Side-chain swaps in a nanobody against D-ribose pyranase

The target is D-ribose pyranase from Eubacteriales, possibly a single domain of it: MKKNGILNAQLSQAIAEARHGDTIIILDAGMAVPSDCNYIDLGLVRGIPSFLEVLRAVLNDLVAEQYEVFDLMPQYNPDMYKTIQEMLPNIPGGTASEQKIKELMPTAKAVIRTGEFGSCCNLVLYSASGISRYVEKFHVEFPRVAD

The starting nanobody, numbered sequentially along its chain, is: QVQLQESGGGLVQAGGSLRLSCAASERIPSNFYVGWFRQGPGKEREFAAAIAWSSGIKYYADSVKGRFTISRDNDKNTVYLQMNSLKPDDTAVYYCAAFRRFSFDEEELLRNVDYWGQGTQVTVSS

Predicted complex (target, then binder):
């Protein structure tokens, strides 16, 4: 039994395989996914798992060096955008169009479907090399769901 | 205008613990971070810890992670810093701070502070 972290075997494998410059894509419930990608559908029912639950689990196992949010997120879901920035304060963030996100999907190490119904909750994470220069300047602790 | 009042500083032996409190005079708006900076003898003021008021996300400098724990009580408009396993190098004046913009560039972070407390002295003896 794993001591902690991600229980989903396909997702655990994808994160373990991710190297410098590889992408991990986390999607809301609605974004269309092409057939030729490593698609991991975690959606169970509306809201479960949430986008933030999946993001926290991934960030606990992945060293990211950059991220891009869906380019409509700042306008249509500013609260989620702010939360993502707070979760990833040590690395640069940007935006990506729907077209760019879909173009990345065939080569992404994982394309993860969540149950998230909040608007525009789509995110690209870029895996770091793990070199100390990407080590967090601030140690970031995410609140527990039950807290 | 928000006023910040620190308490809980003092003299403690190495390996000991202290808990600092910072009470705000008004309700802290949800878009704020509240936290602690410290200034040791002959050193520049440096970031120690902060909490995002709405999300509860916590931030620690490398020098204190695993030893210090920041927390908040929304009802009391109060932020706490539990300091464990204290070392002589932790000797400093600890300042409560409130700010709206977080930056991982420490110089910019210091410039972003909207409100400072008066400071409370923590002295760790060997």
């Amino acid at each position: 039994m794993k001591k902690n972290g991600i229980l989903n075997a396909q997702l655990s494998q994808a994160i373990a395989e991710a190297r410098h410059g590889d992408t991990i894509i986390i999607l809301d419930a609605g974004m269309a996914v092409p057939s030729d990608c490593n698609y991991i559908d975690l959606g169970l029912v509306r809201g479960i798992p949430s986008f933030l639950e999946v993001l926290r689990a991934v960030l606990n196992d992945l060293v990211a060096e950059q991220y891009e949010v869906f380019d409509l997120m700042p306008q249509y879901n500013p609260d989620m955008y702010k939360t993502i920035q707070e979760m990833l304060p040590n690395i640069p963030g940007g935006t990506a169009s729907e077209q760019k996100i879909k173009e990345l999907m065939p080569t992404a190490k994982a394309v993860i479907r969540t149950g998230e119904f909040g608007s525009c909750c789509n995110l690209v994470l870029y895996s770091a090399s793990g070199i100390s220069r990407y080590v967090e300047k601030f140690h970031v602790e995410f609140p527990r769901v039950a807290d | 205008q928000v006023q910040l009042q620190e308490s809980g500083g003092g003299l403690v032996q190495a390996g000991g613990s202290l808990r600092l409190s910072c009470a705000a005079s008004e309700r802290i708006p949800s878009n704020f971070y509240v936290g602690w900076f410290r200034q040791g003898p002959g050193k520049e003021r440096e970031f120690a810890a902060a909490i995002a008021w709405s999300s509860g996300i916590k931030y620690y400098a490398d020098s204190v992670k695993g030893r210090f724990t920041i927390s908040r009580d929304n009802d009391k408009n109060t932020v706490y810093l539990q300091m464990n396993s204290l070392k002589p190098d932790d000797t400093a004046v600890y300042y409560c701070a409130a700010f709206r913009r977080f930056s991982f560039d420490e110089e910019e972070l210091l410039r972003n502070v909207d409100y400072w407390g008066q400071g409370t002295q923590v002295t760790v003896s060997s």

All structures, and all judgments of whether a swap strengthens, weakens or preserves binding, are computed rather than measured.

1. Y33R is predicted to make the binder less potent than the starting design. In CDR1, Y33 lies against the target's helical residue E86 and hydrogen-bonds to it. Arginine could in principle pair with that glutamate, but the variant has no reliable modelled placement on the target, so opposite charge alone seems insufficient here.

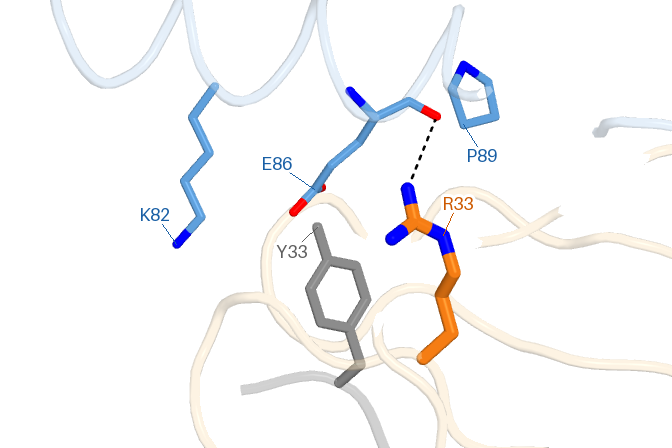
Y33R is shown with target K82, E86 and P89, with the old side chain in gray, the new one in orange and target residues in blue. These views use one predicted model apiece and draw its polar contacts as dashes; the discussion ignores those that don't recur across predictions.

2. The I57Y variant's predicted engagement with the target fades. I57, in CDR2, nestles among target E86, M87 and F142, between a helix and a loop. With tyrosine, no dependable binding mode emerges, possibly because a broad, rigid ring fits poorly where a branched aliphatic group sat.

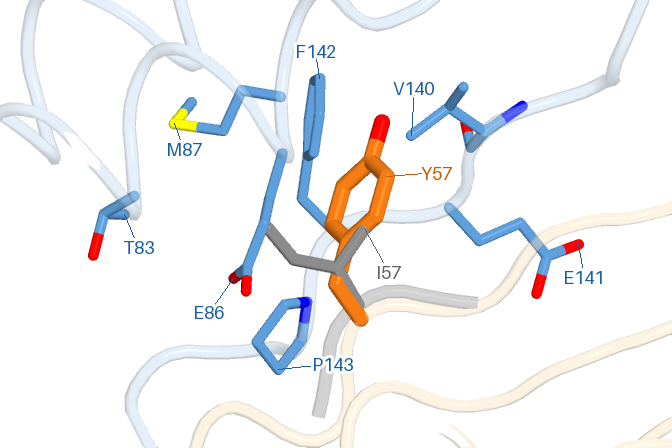
I57Y is overlaid on the earlier design's pose, near target E86, M87 and F142.

3. The A52T/I57K/K58M mutant is expected to bind less avidly than the running best, still the starting design. In CDR2, A52 grazes target E86, and K58 rests on target E141 while their backbones hydrogen-bond. The variant's position is uncertain. Bringing a charge to the nonpolar contact at 57 is a plausible cost, but the swaps cannot be judged separately.

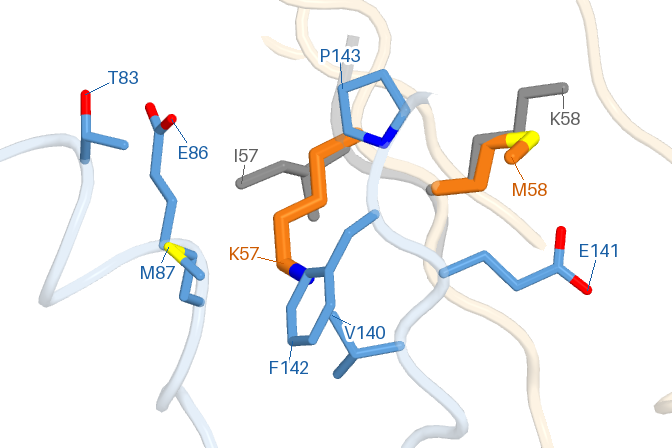
I57K/K58M is overlaid on the earlier design's pose, near target M87, E141 and F142.

4. Y33R/I57V gives a predicted loss of affinity. It replaces the tyrosine that bonds to target E86 and shortens the side chain facing target M87 and F142, and no convincing complex results. Y33R is already unfavorable alone, so this design says little about valine.

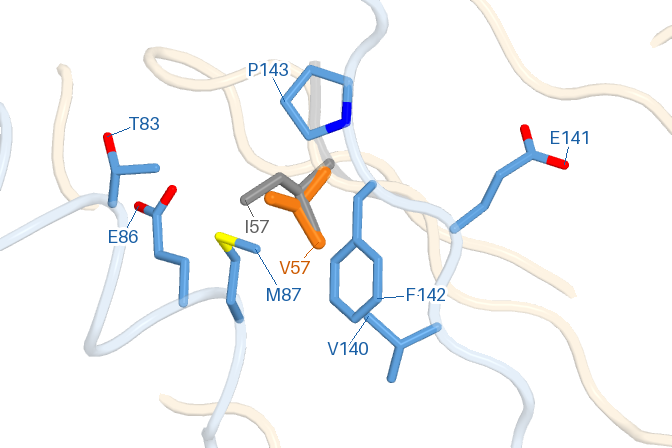
I57V is shown with target E86, M87, F142 and their neighbors.

5. Y59D may render the binder less potent than the running best, according to the prediction. The CDR2 residue Y59 lies across target E86, P89 and V140 and hydrogen-bonds to the E86 backbone. The aspartate variant cannot be placed with confidence. Its short side chain probably cannot span this surface, and it would bring negative charge toward a glutamate.

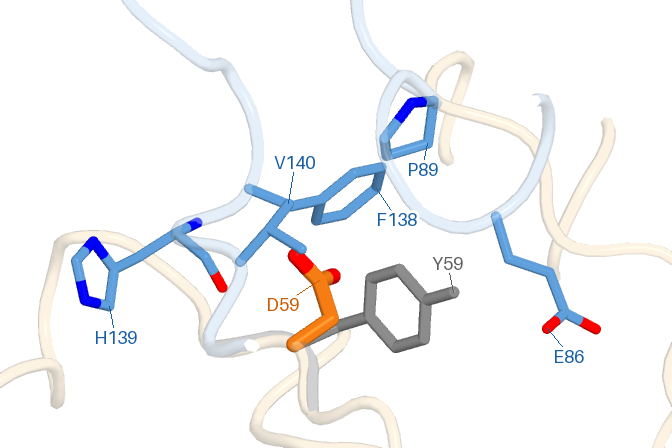
Y59D is overlaid on the earlier design's pose, near target E86, P89 and V140.

6. For Y59G/D105L/E106R, computed engagement with the target weakens. Glycine removes the whole side chain at 59, while the CDR3 swaps remove acidic residues that only brush target K137 and put a positive charge near that lysine. Either change could explain why the binding geometry is unresolved.

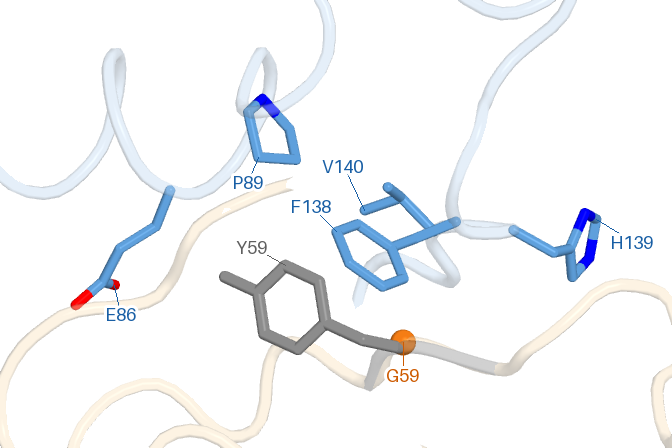
Y59G is overlaid on the earlier design's pose, near target E86, P89 and V140.

7. The F32I mutant is predicted to bind less tightly than the running best. F32, in CDR1, has no consistent contact with the target, yet the isoleucine variant lacks a well-defined bound position. The contacts do not explain this, although the ring may help shape the binder's own loop.

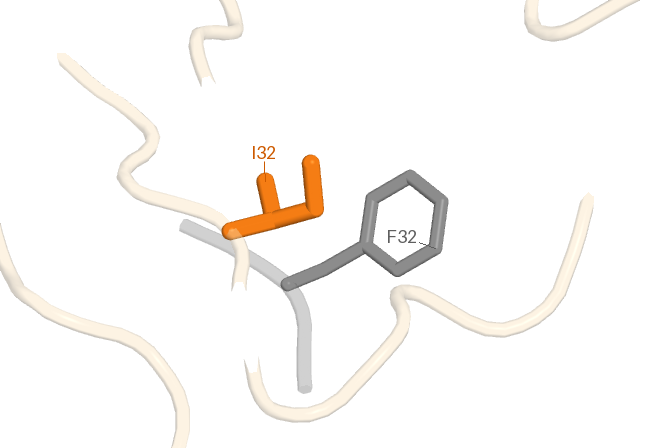
F32I is shown with no target residue close enough to be drawn.

8. With Y59N, predicted affinity falls. Asparagine can donate a hydrogen bond and carries no charge, but like aspartate it yields no trustworthy complex. Charge is therefore unlikely to be the whole problem at 59. The tyrosine's reach to the backbone of target E86, and its ring against target P89 and V140, probably matter.

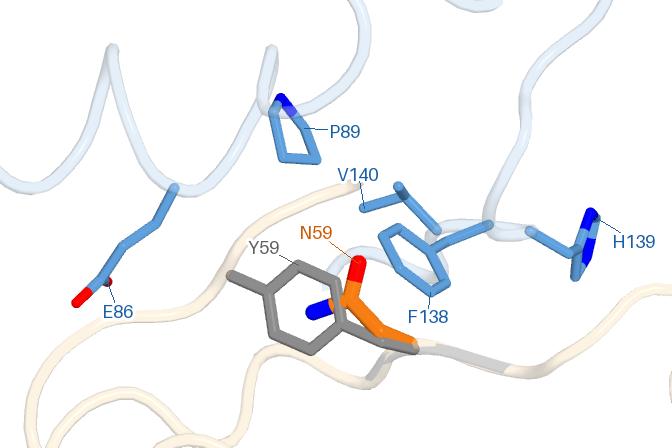
Y59N is overlaid on the earlier design's pose, near target E86, P89 and V140.

9. Y33M/F102M/E106D is predicted to make the binder more potent, and it becomes the running best. M33 stays against target E86 without the tyrosine's hydrogen bond. In CDR3, M102 keeps the contact F102 made with target F138 and also reaches target P89. D106 forms a salt bridge with target K137, which the longer glutamate only skimmed. Better charge pairing and flexible nonpolar packing may both help, but no swap is isolated.

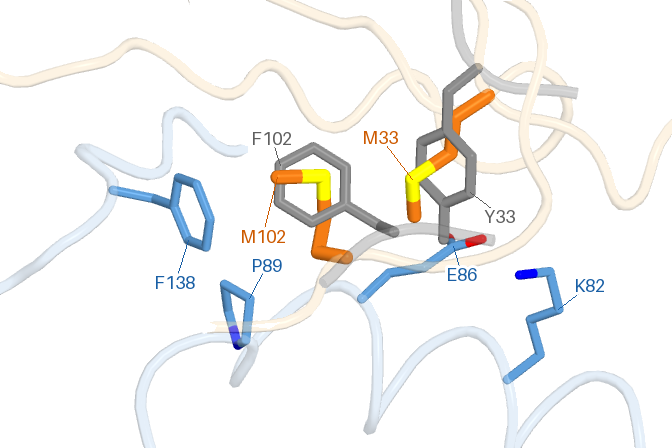
F102M and Y33M are shown with target K82, E86, P89 and F138.

10. The S55A/G56L/Y59W variant's modelled engagement fades sharply. Alanine lacks the hydroxyl with which S55 bonds to target E86. Leucine adds bulk where G56 passes close to target E141 and P143, and tryptophan replaces the phenol of Y59 with a larger ring system. No credible bound arrangement remains, and any of these CDR2 swaps could be responsible.

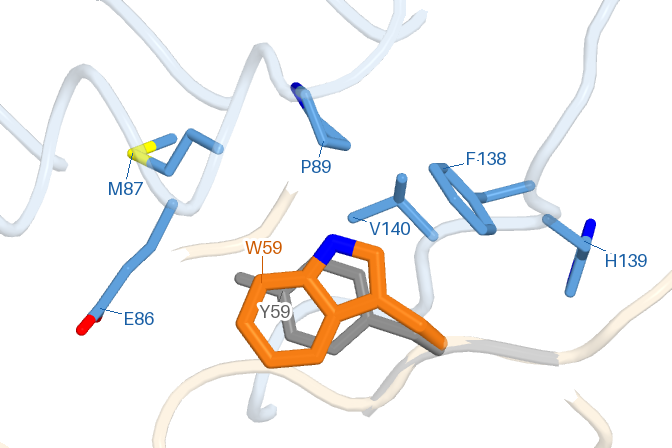
Y59W is overlaid on the earlier design's pose, near target E86, P89 and V140.

11. The I57F mutant is expected to bind far less avidly than the running best. The isoleucine's fit among target E86, M87 and F142 gives way to an uncertain placement. Phenylalanine has no hydroxyl yet is disfavored like tyrosine, which suggests that the aromatic shape is the obstacle and that hydrophobicity is not enough.

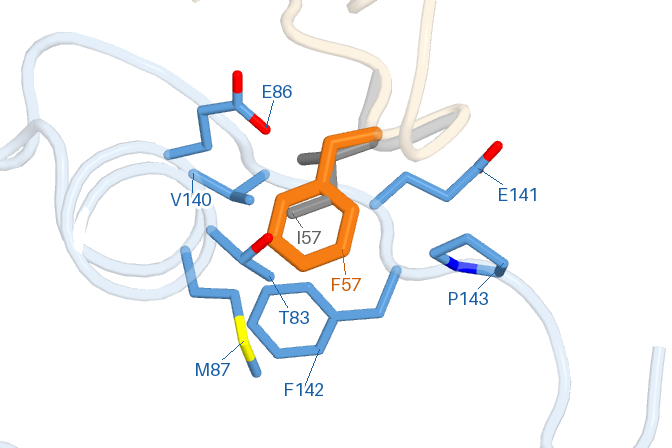
I57F is overlaid on the earlier design's pose, near target E86, M87 and F142.

12. F104L brings a predicted affinity gain and is carried forward. In the preceding running best, the CDR3 residue F104 touches target N90, I91 and K137. Leucine retains N90 and K137 and exchanges I91 for F138. The smaller, still nonpolar side chain may settle more easily between these target loops.

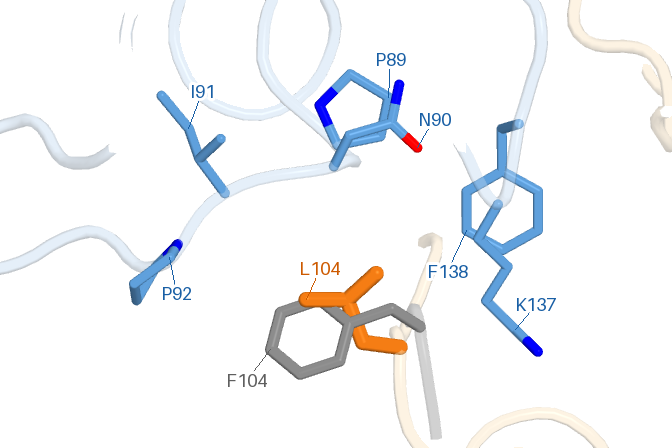
F104L is shown with target N90, I91, K137, F138 and their neighbors.

13. I57M/L104V is computed to leave the binder much less potent than the running best. Methionine puts an unbranched chain against target M87 and F142, while valine shortens the side chain that reaches target N90, K137 and F138. The model finds no secure placement. Both swaps preserve nonpolar character, so shape probably matters at one or both positions.

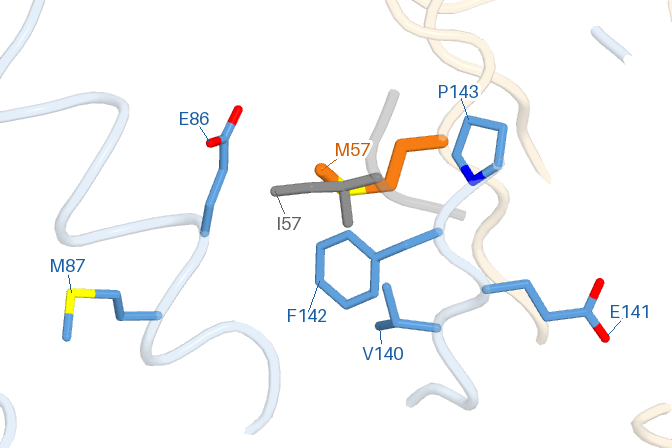
I57M is shown with target E86, M87, F142 and their neighbors.

14. For M102F/L104F, predicted engagement drops steeply. The pair restores the original CDR3 phenylalanines in place of M102, against target P89 and F138, and L104, against target N90, K137 and F138. The complex becomes ill-defined. Undoing F104L plausibly contributes, but the starting design holds its position with both rings, so the contacts do not account for the size of the loss.

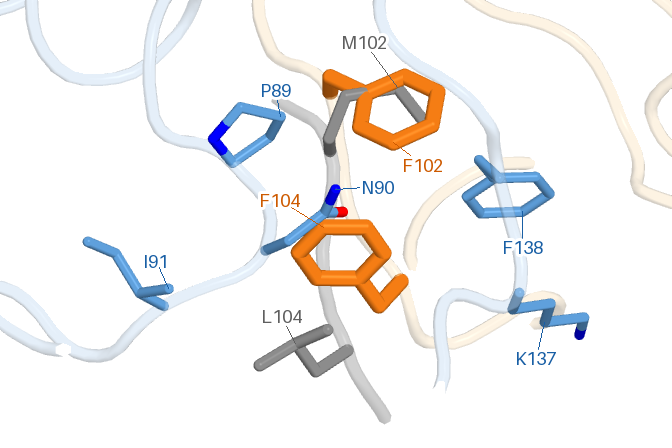
L104F and M102F are shown with target P89, N90, I91, K137 and F138.

15. The M33I mutant should, by prediction, bind more avidly, and it becomes the running best. Isoleucine makes only glancing contact with target E86, where methionine lay firmly against it, while the binder's A52 now presses on that glutamate. A compact residue at 33 may let CDR2 seat closer to the helix. Direct contact from 33 appears not to be the main requirement.

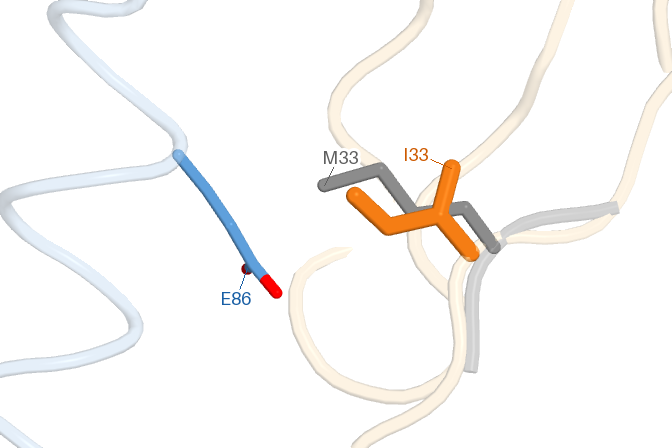
M33I is shown with target E86.

16. R101H/M102F yields a predicted gain in affinity, and both swaps are kept. In CDR3, R101 only skirts target Q85, whereas H101 rests against target K82. A largely neutral ring may suit the neighborhood of that lysine better than a cation does. F102 contacts target P89 and F138, as methionine did. The new contact points to histidine, though neither swap is tested alone. Phenylalanine at 102, part of the loss in design 14, is compatible with this background, which retains L104.

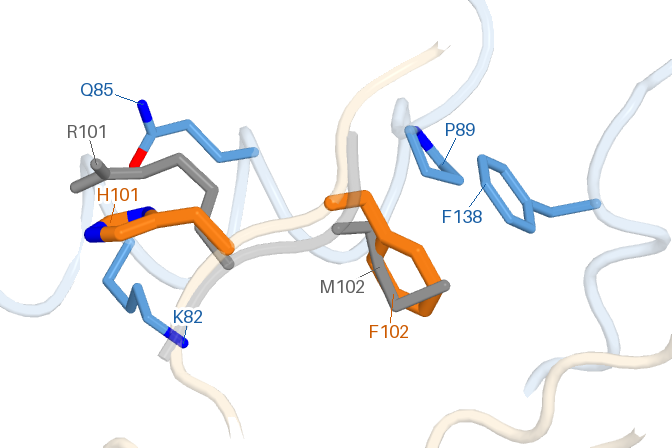
M102F and R101H are shown with target K82, Q85, P89 and F138.

17. K58R is predicted to leave the binder about as potent as the running best, and it is not adopted. Arginine preserves the backbone hydrogen bond to target E141 and adds a salt bridge with its side chain. The bridge brings no clear benefit, perhaps because water competes for it and the shared backbone pairing matters more.

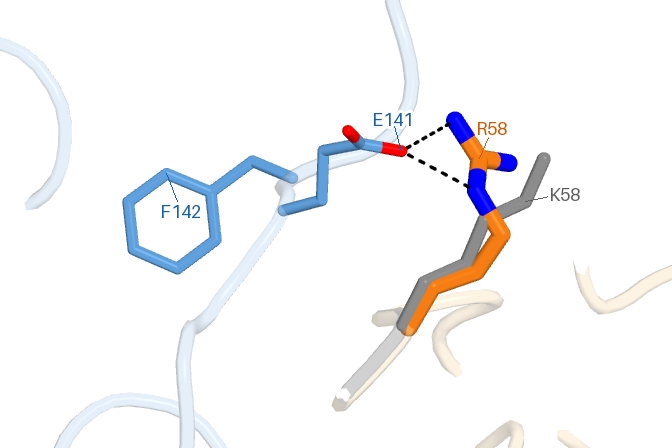
K58R is shown with target E141 and F142.

The best design overall is design 16, which differs from the start by Y33I/R101H/F104L/E106D. It has a confidently modelled interface and is predicted to bind far better than the starting design.

Its sequence is: QVQLQESGGGLVQAGGSLRLSCAASERIPSNFIVGWFRQGPGKEREFAAAIAWSSGIKYYADSVKGRFTISRDNDKNTVYLQMNSLKPDDTAVYYCAAFRHFSLDDEELLRNVDYWGQGTQVTVSS

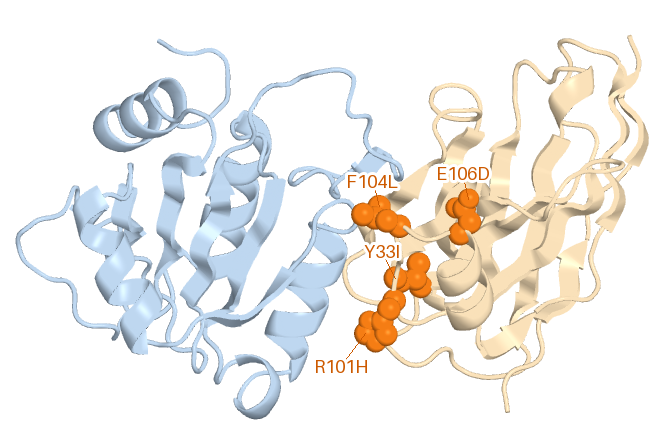
The whole final complex is shown with the target in pale blue, the binder in pale orange and the side chains that differ from the start as orange spheres.

On this target, the predictions favor a binder that keeps its CDR2 contacts with the helix around E86 and the strand from H139 to E141. That means isoleucine at 57 against target M87 and F142, tyrosine at 59 spanning target E86, P89 and V140, and A52 and S55 beside target E86. The backbones of binder K58 and Y60 pair with the target strand, and lysine and arginine serve about equally at 58. Framework residues D62 and K65 meet target H139.

The predictions also favor nonpolar cover for target F138, supplied by binder F47, F102 and L109, with methionine also accommodated at 102. Leucine is preferred to phenylalanine at 104, where it finally rests on target N90 and K137, and isoleucine to methionine at 33. The target's lysines are best met as in the final design, with D106 bridging to K137, and with H101 and the backbones of binder N31 and R100 engaging K82, although the swaps at 101 and 106 are supported only in combination.

The predictions disfavor aromatic rings at 57, short polar residues at 59, arginine at 33 and isoleucine in place of F32. Every design that alters I57 or Y59 fares worse, and adding positive charge or a salt bridge at a target glutamate is no assurance of stronger predicted binding.